Editing a minibinder against an Amycolatopsis DUF3558 protein

The target is a DUF3558 domain-containing protein from Amycolatopsis.

Target sequence: MGCGFGEVLDAPPVRALTGPAIPVAPVQDPLPLDSFNVDPCGVLDRAEVAALIADPPDKVKAERYSFGYDRACKWDQFRAGSLTVGIPRAATGSLEERVDQHKRDPSKFSHWRELSISGLPAVEQVGNPPAFEYNGSTLKACTVEVGVTDTELLEFRYSQVNDAKSQYWGDDRCAVALKAAEFVIGNLRGR

Starting binder: LKGRELLLKILRKSRKAAREAGSPDAQDYQDYIELSKNAKTQEELEAIFYDVMDYLQFVWEHQ

Modelled complex:
């Protein structure tokens, strides 16, 4: 059973309203978010954008992005690759809620891995089906969510259209999202 | 432009579902409706379509 604009037209998905975020295991070294909240697009420099998305990065467009997030930036090379880094809206849940969602129905995910990134708890996930069909194109993405404080998530989503491959990562979208998380966490800690 | 009516249909249905659920995403869908109505080139419209479908896939994964 595929997923695409036909399914959206029949039954548009709605992000569930959730209660207060429920913290996962205590975060021993919480990530400061002040500079991200001021300038989310400044958390990656040109060399990091080149390593993640496109080298040279001159055609990658970095813009503040608010679609579903309290604060986010999107680095976009249209159709070739797009990275979103953001704090989800406060009503969207916690990392523990994501883990509980997986426990209740693992079949929602074609890939799921719980891990630690730079000392922070995280999950790496791909939905099921792993591909979304629209207008003759296929969209594929991987999302890494990092528990950056007891109650806050920072999300890293990398998506590509059709058979696009990143210059350095090929079609390993999860590796891009993971490396982006390492870069951003490191940058926020040195600020 | 090709695909504008389909994109608007998707956005309007998604906005309606968000409004009925009390989701704050309804305003984002409204903003993207305006962007889609005002797109002047096929590339601009397709970029909007990509953004919308990427977010809807993410929402589908987490509903």
């Amino acid at each position: 059973m595929g997923c695409g604009f036909g399914e959206v037209l029949d039954a548009p998905p709605v992000r569930a309203l959730t209660g207060p975020a429920i913290p996962v295991a205590p975060v021993q070294d919480p990530l400061p978010l002040d500079s991200f909240n001021v300038d989310p697009c400044g958390v990656l420099d040109r060399a990091e954008v080149a390593a993640l998305i496109a080298d040279p990065p001159d055609k990658v467009k970095a813009e503040r992005y608010s679609f579903g997030y309290d604060r986010a930036c999107k680095w976009d090379q249209f159709r070739a690759g797009s990275l979103t880094v953001g704090i989800p809206r406060a009503a969207t849940g916690s990392l523990e809620e994501r883990v509980d969602q997986h426990k209740r129905d693992p079949s929602k995910f074609s890939h799921w891995r719980e891990l630690s990134i730079s000392g922070l708890p995280a999950v790496e996930q791909v939905g099921n089906p792993p591909a979304f069909e629209y207008n003759g194109s296929t969209l594929k993405a991987c999302t890494v969510e990092v528990g950056v404080t007891d109650t806050e998530l920072l999300e890293f989503r990398y998506s590509q259209v059709n058979d696009a491959k990143s210059q350095y990562w090929g079609d390993d979208r999860c590796a891009v999202a993971l490396k982006a998380a390492e870069f951003v966490i490191g940058n926020l800690r040195g600020r | 432009l090709k695909g504008r009516e389909l994109l608007l249909k998707i956005l309007r249905k998604s906005r309606k579902a968000a409004r009925e659920a009390g989701s704050p995403d309804a305003q984002d869908y409204q903003d993207y409706i305006e962007l889609s109505k005002n797109a002047k080139t096929q590339e601009e419209l397709e970029a909007i379509f990509y953004d919308v479908m990427d977010y809807l896939q993410f929402v589908w994964e987490h509903q």

All structures and outcomes here are computed predictions, and none has been checked by measurement.

Step 1. What happens when the starting binder takes L6M in helix 1 and F58S in helix 3?

Result: The design is a far better predicted binder and becomes the template for further edits. F58 lay against the target's R15, E155 and R157, while the small, polar serine hydrogen bonds to R15 and still touches R157. Binder residue 6 trades the target's F5 for Y134. A hydroxyl may suit the charged patch better than a phenyl ring, but the credit cannot be divided between the edits.

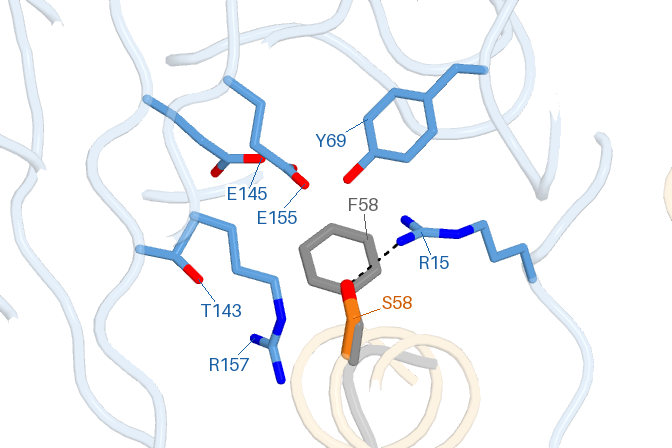
F58S, with the old side chain in gray, the new one in orange, and target residues including R15, E155 and R157 in blue. Only one of the repeated predictions is pictured each time, with dashes for its possible hydrogen bonds; only those that persist from model to model count as bonds in the text.

Step 2. How does the template respond to S14E in helix 1 and Q57P in helix 3?

Result: Computed binding goes down sharply, and both edits are dropped. Proline keeps Q57's contact with the target's F132 but loses its hydrogen bond to R157, and the binder shifts on the target. Binder position 14 had little contact to lose. Proline plausibly distorts the helix, though it is not tested alone.

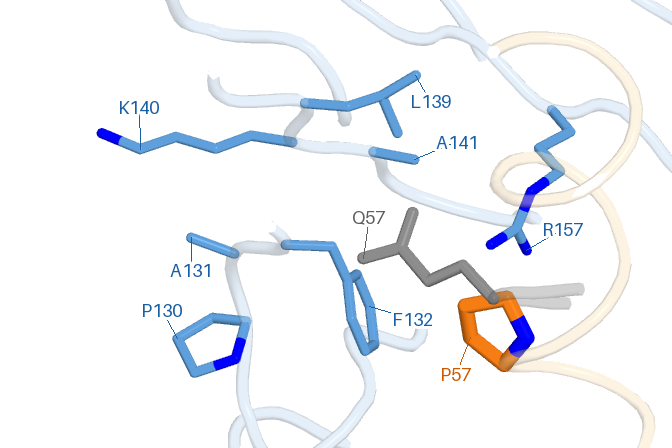
Q57P, with target residues including F132, L139 and R157.

Step 3. What does S36A do in helix 2?

Result: The design ranks worse, so S36 stays. Neither side chain makes lasting contact with the target. Elsewhere, the binder's Y55 loses a hydrogen bond to the target's R15, but the contacts do not explain how the edit causes this.

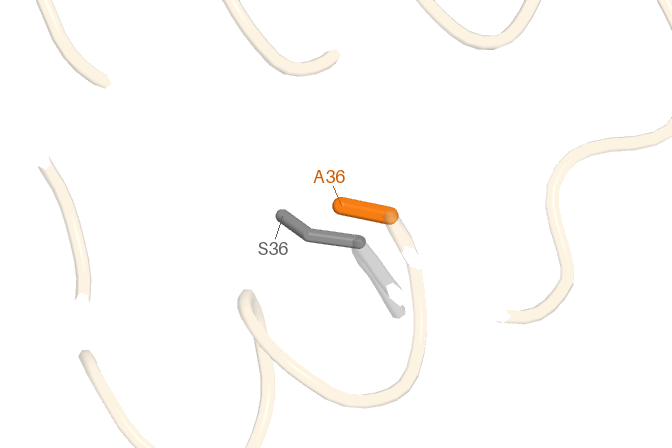
S36A, with no target residue near enough to draw.

Step 4. What follows from reversing a charge in helix 3 with E61K?

Result: This is expected to be a much weaker binder, and E61 is retained. The glutamate formed a salt bridge with the target's R157. Lysine still touches the target's G127 and adds a hydrogen bond to T143, but it brings a positive charge close to R157. Exchanging attraction for repulsion probably outweighs the new bond.

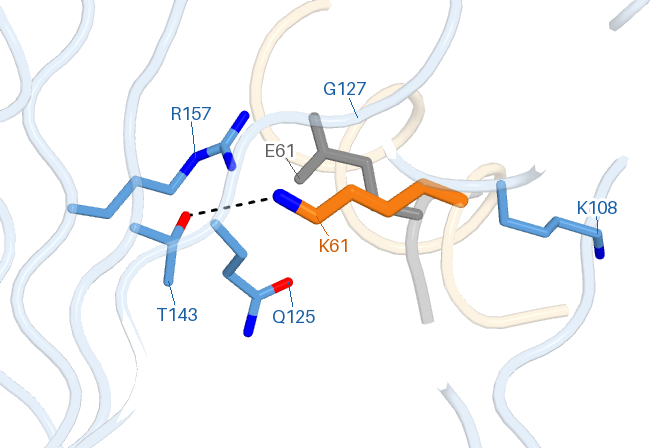
E61K, with target residues including G127, T143 and R157.

Step 5. How does the charge reversal E43R fare, early in helix 3?

Result: Computed binding is about the same, and the template keeps E43. Both residues rest against the target's F78, which suggests that this contact depends little on charge.

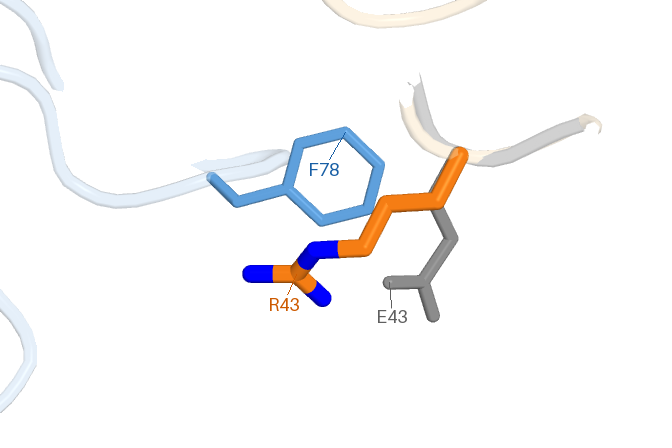
E43R beside the target's F78.

Step 6. What comes of D54E in helix 3 together with Q63L at the binder's tail?

Result: The pair underperforms in silico and is set aside. D54 formed salt bridges with the target's K74 and R157 and a hydrogen bond to S159. Of these, the longer glutamate keeps only the bridge to K74. Binder residue 63 touches the target's P13 either way. Side-chain length at 54 seems to matter, although Q63L may contribute.

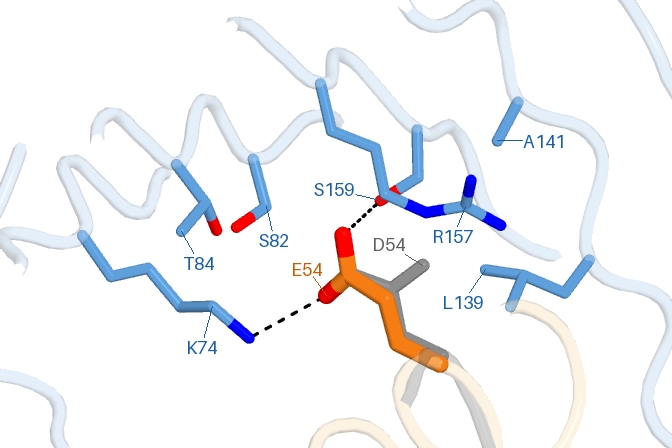
D54E, with target residues including K74, R157 and S159.

Step 7. What is the effect of K13G in helix 1 with E43Y in helix 3?

Result: The design ranks far worse, leaving the template unchanged. K13 only grazed the target's L9, D10 and P12, and glycine makes no lasting contact. Tyrosine loses the contact E43 had with the target's F78, which the binder's E46 also releases. That loss, or glycine's tendency to loosen helices, could be responsible.

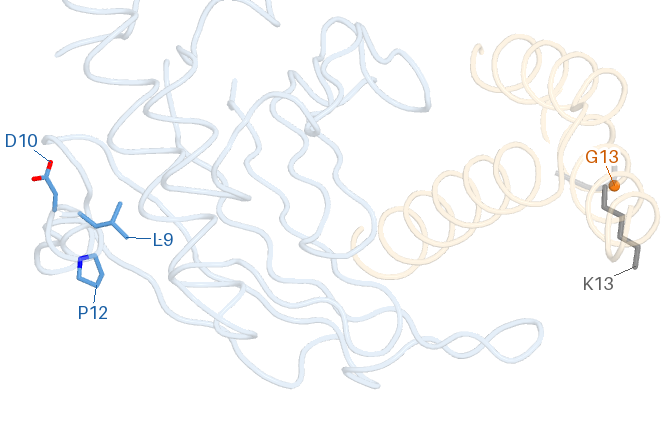
K13G near the target's L9, D10 and P12.

Step 8. What if E43Y is paired with P24D in helix 2?

Result: This is a far poorer predicted binder, and neither edit is kept. P24 sat against the target's R89, which aspartate only brushes. Binder positions 43, 46 and 47 all come away from the target's F78. Tyrosine is common to this setback and the previous one, making it suspect, but it is never isolated.

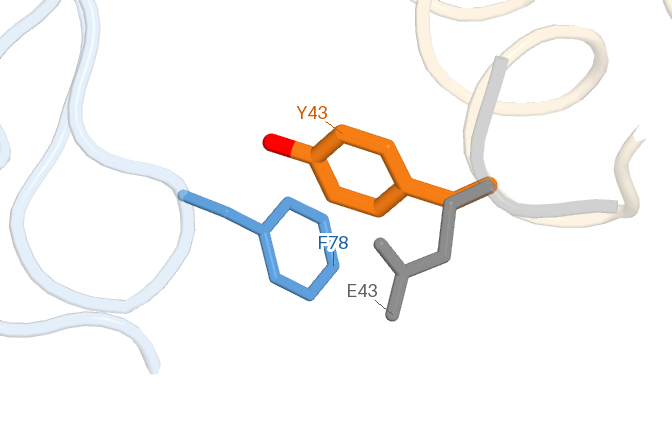
E43Y beside the target's F78.

Step 9. How does W60F, late in helix 3, affect the design?

Result: Computed binding goes down, so tryptophan remains. W60 lay against the target's C3, P13 and F132, whereas phenylalanine only skims K108, N128 and P129. The smaller ring probably cannot span the same surface.

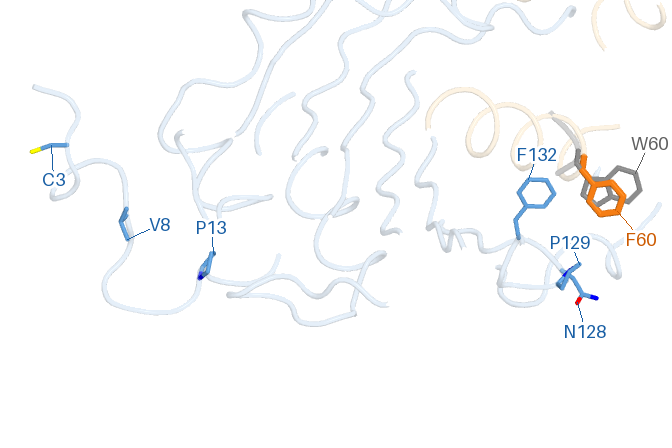
W60F, with target residues including C3, P13 and F132.

Step 10. What happens when D25N removes a charge from helix 2?

Result: The design outperforms the template in silico and replaces it. D25 formed a salt bridge with the target's R89, which asparagine hardly reaches. Elsewhere, the binder's M6, I10 and D31 gain contacts with the target's N135, Y134 and F67, respectively, while others, including those to L9 and V14, are lost. The benefit may come from this resettling, since the local contacts do not explain it.

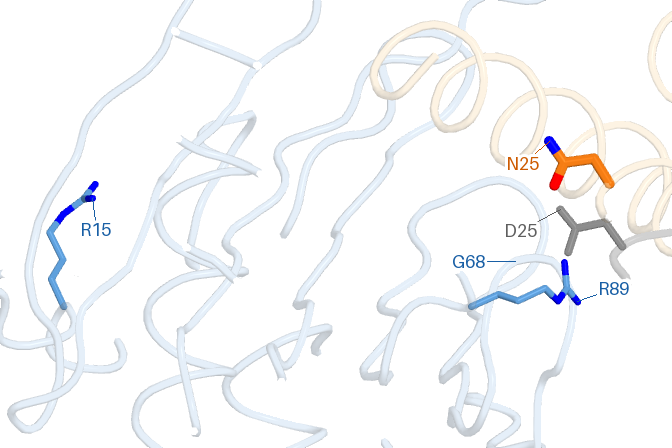
D25N, with the target's R15, G68 and R89.

Step 11. What does E43H do in helix 3 of the new template?

Result: It ranks about level and is not adopted. Histidine leans on the target's F78, as glutamate and arginine did. The position appears to tolerate varied chemistry as long as that contact survives.

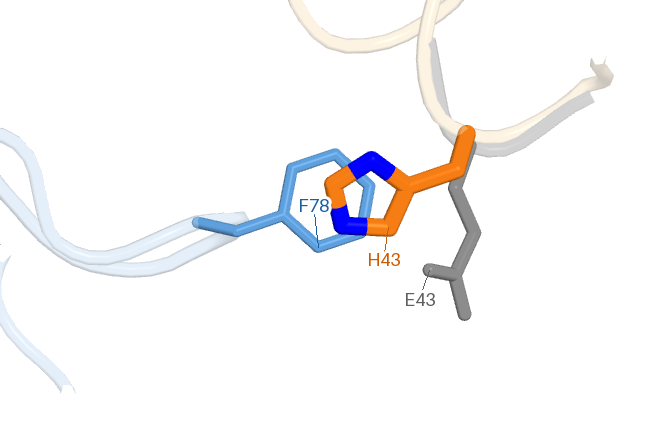
E43H beside the target's F78.

Step 12. How does M53Y fare in the middle of helix 3?

Result: A weaker binder is expected, and M53 stays. Methionine nestled among the target's F132, Y134, S137, T138 and L139, while tyrosine reaches only F132 and Y134. The binder's D54 also loses its salt bridge to the target's K74, and its Q57 loses the hydrogen bond to R157. A flexible chain likely fits here better than a rigid ring.

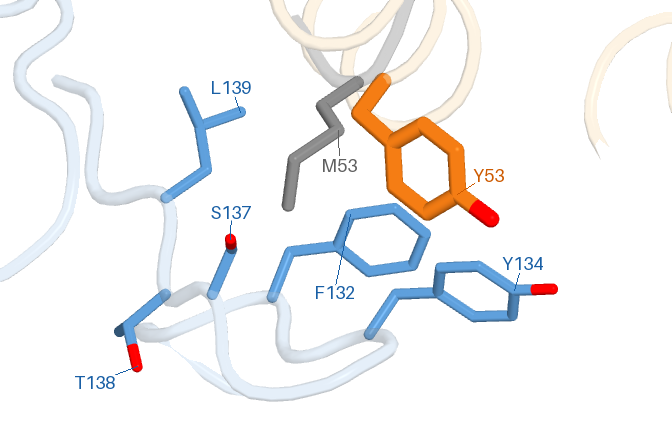
M53Y, with the target's F132, Y134, S137, T138 and L139.

Step 13. What follows from H62E at the end of helix 3?

Result: Computed binding hardly moves, and H62 is kept. Histidine touched the target's R98 and hydrogen bonded to Q125. Glutamate instead forms a salt bridge with R98 but sits near the target's negatively charged E155, so gains and losses may cancel.

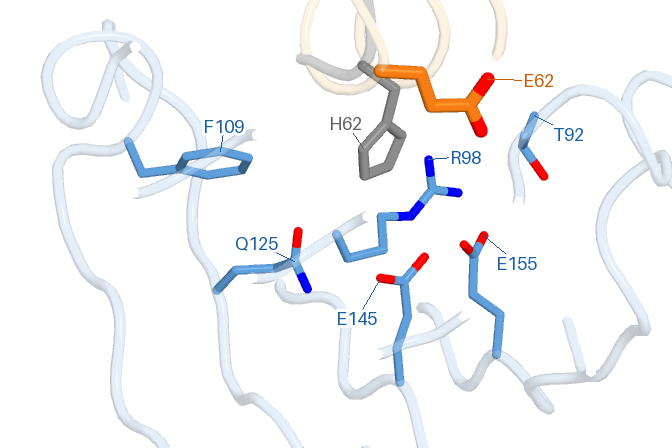
H62E, with target residues including R98, Q125 and E155.

Step 14. What comes of N25E in helix 2 with Q63E at the tail?

Result: The design performs much like the template in silico, and neither edit is carried forward. E25 restores a salt bridge to the target's R89, with no evident net benefit. Binder residue 63 hydrogen bonds to the target's K108 through its own backbone in both designs, so its side chain may matter little.

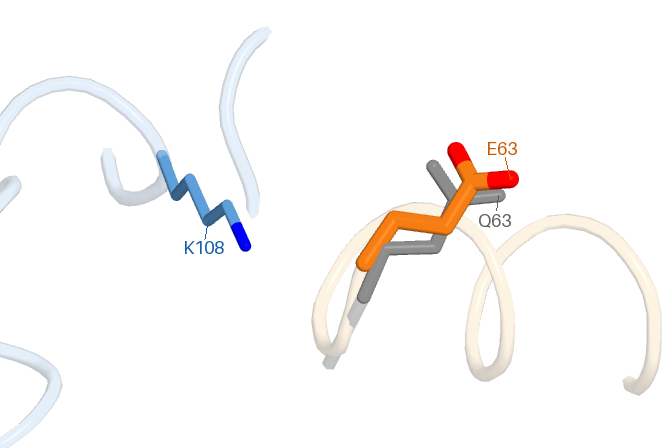
Q63E beside the target's K108.

Step 15. What is the effect of D54I in helix 3?

Result: It makes a poorer predicted binder, so D54 remains. Isoleucine lies against the target's F132, L139 and R157, but gives up the salt bridges to K74 and R157 and the hydrogen bond to S159. Nonpolar contact apparently does not repay the loss of that polar network.

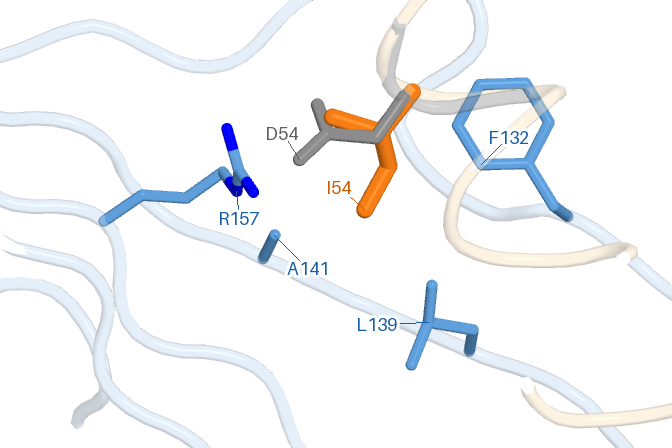
D54I, with the old binder laid onto the new pose beside the target's F132, L139, A141 and R157.

Step 16. How does the template respond to Y32S and L35Y, both in helix 2?

Result: Computed binding falls steeply, and both edits are discarded. Y32 hydrogen bonded to the target's Y65 and, together with L35, pressed against the target's F67. Serine only grazes F67, and the new tyrosine makes no lasting contact. The binder's D31 and D51 also lose their contact with F67 and hydrogen bond to Y65, respectively. Uncovering this aromatic patch is the likely cost, though each edit's share is unknown.

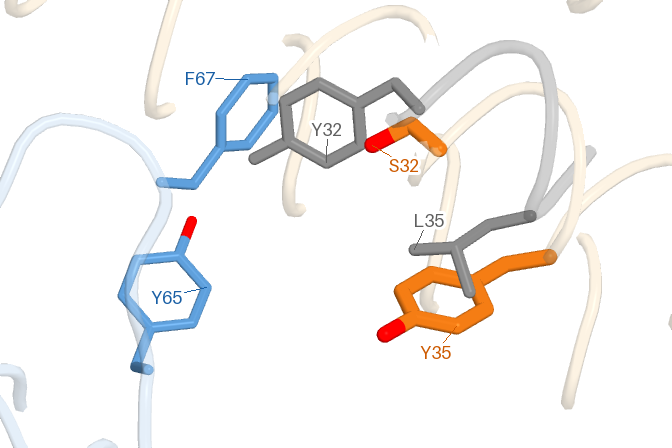
Y32S and L35Y, with the target's Y65 and F67.

The best design overall is the template from step 10. It carries L6M, F58S and D25N and is a far better predicted binder than the start.

Final binder: LKGREMLLKILRKSRKAAREAGSPNAQDYQDYIELSKNAKTQEELEAIFYDVMDYLQSVWEHQ

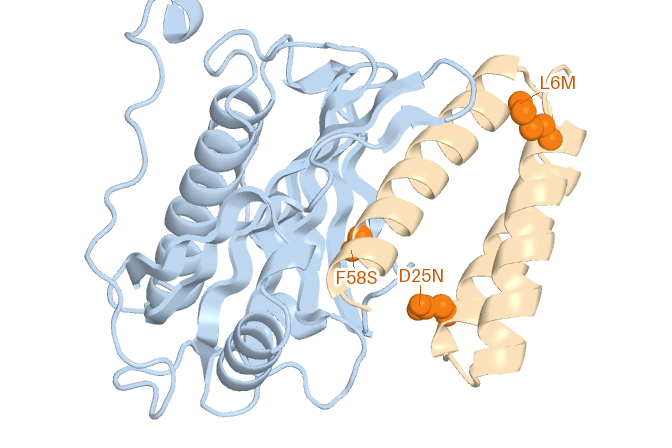
The final complex, with the target in pale blue, the binder in pale orange, and side chains that differ from the start as orange spheres.

The predictions favor an interface carried by binder helix 3. They point to aspartate at 54 for the target's K74, R157 and S159, with glutamine at 57 and glutamate at 61 also engaging R157. Flexible methionine at 53 suits the target surface from F132 to L139. Tryptophan is preferred to phenylalanine at 60, although it has no steady contact in the final model. Serine at 58 and methionine at 6 are favored as a pair.

On binder helix 2, the predictions favor keeping Y32 and L35 against the target's F67, and asparagine over aspartate at 25. Binder position 43 accepts glutamate, arginine or histidine, and 62 accepts histidine or glutamate. The models argue against lysine at 61, isoleucine at 54, tyrosine at 53 and alanine at 36. From paired edits only, they also cast doubt on proline at 57, glutamate at 54, glycine at 13, aspartate at 24 and tyrosine at 43. An added salt bridge does not by itself promise stronger predicted binding.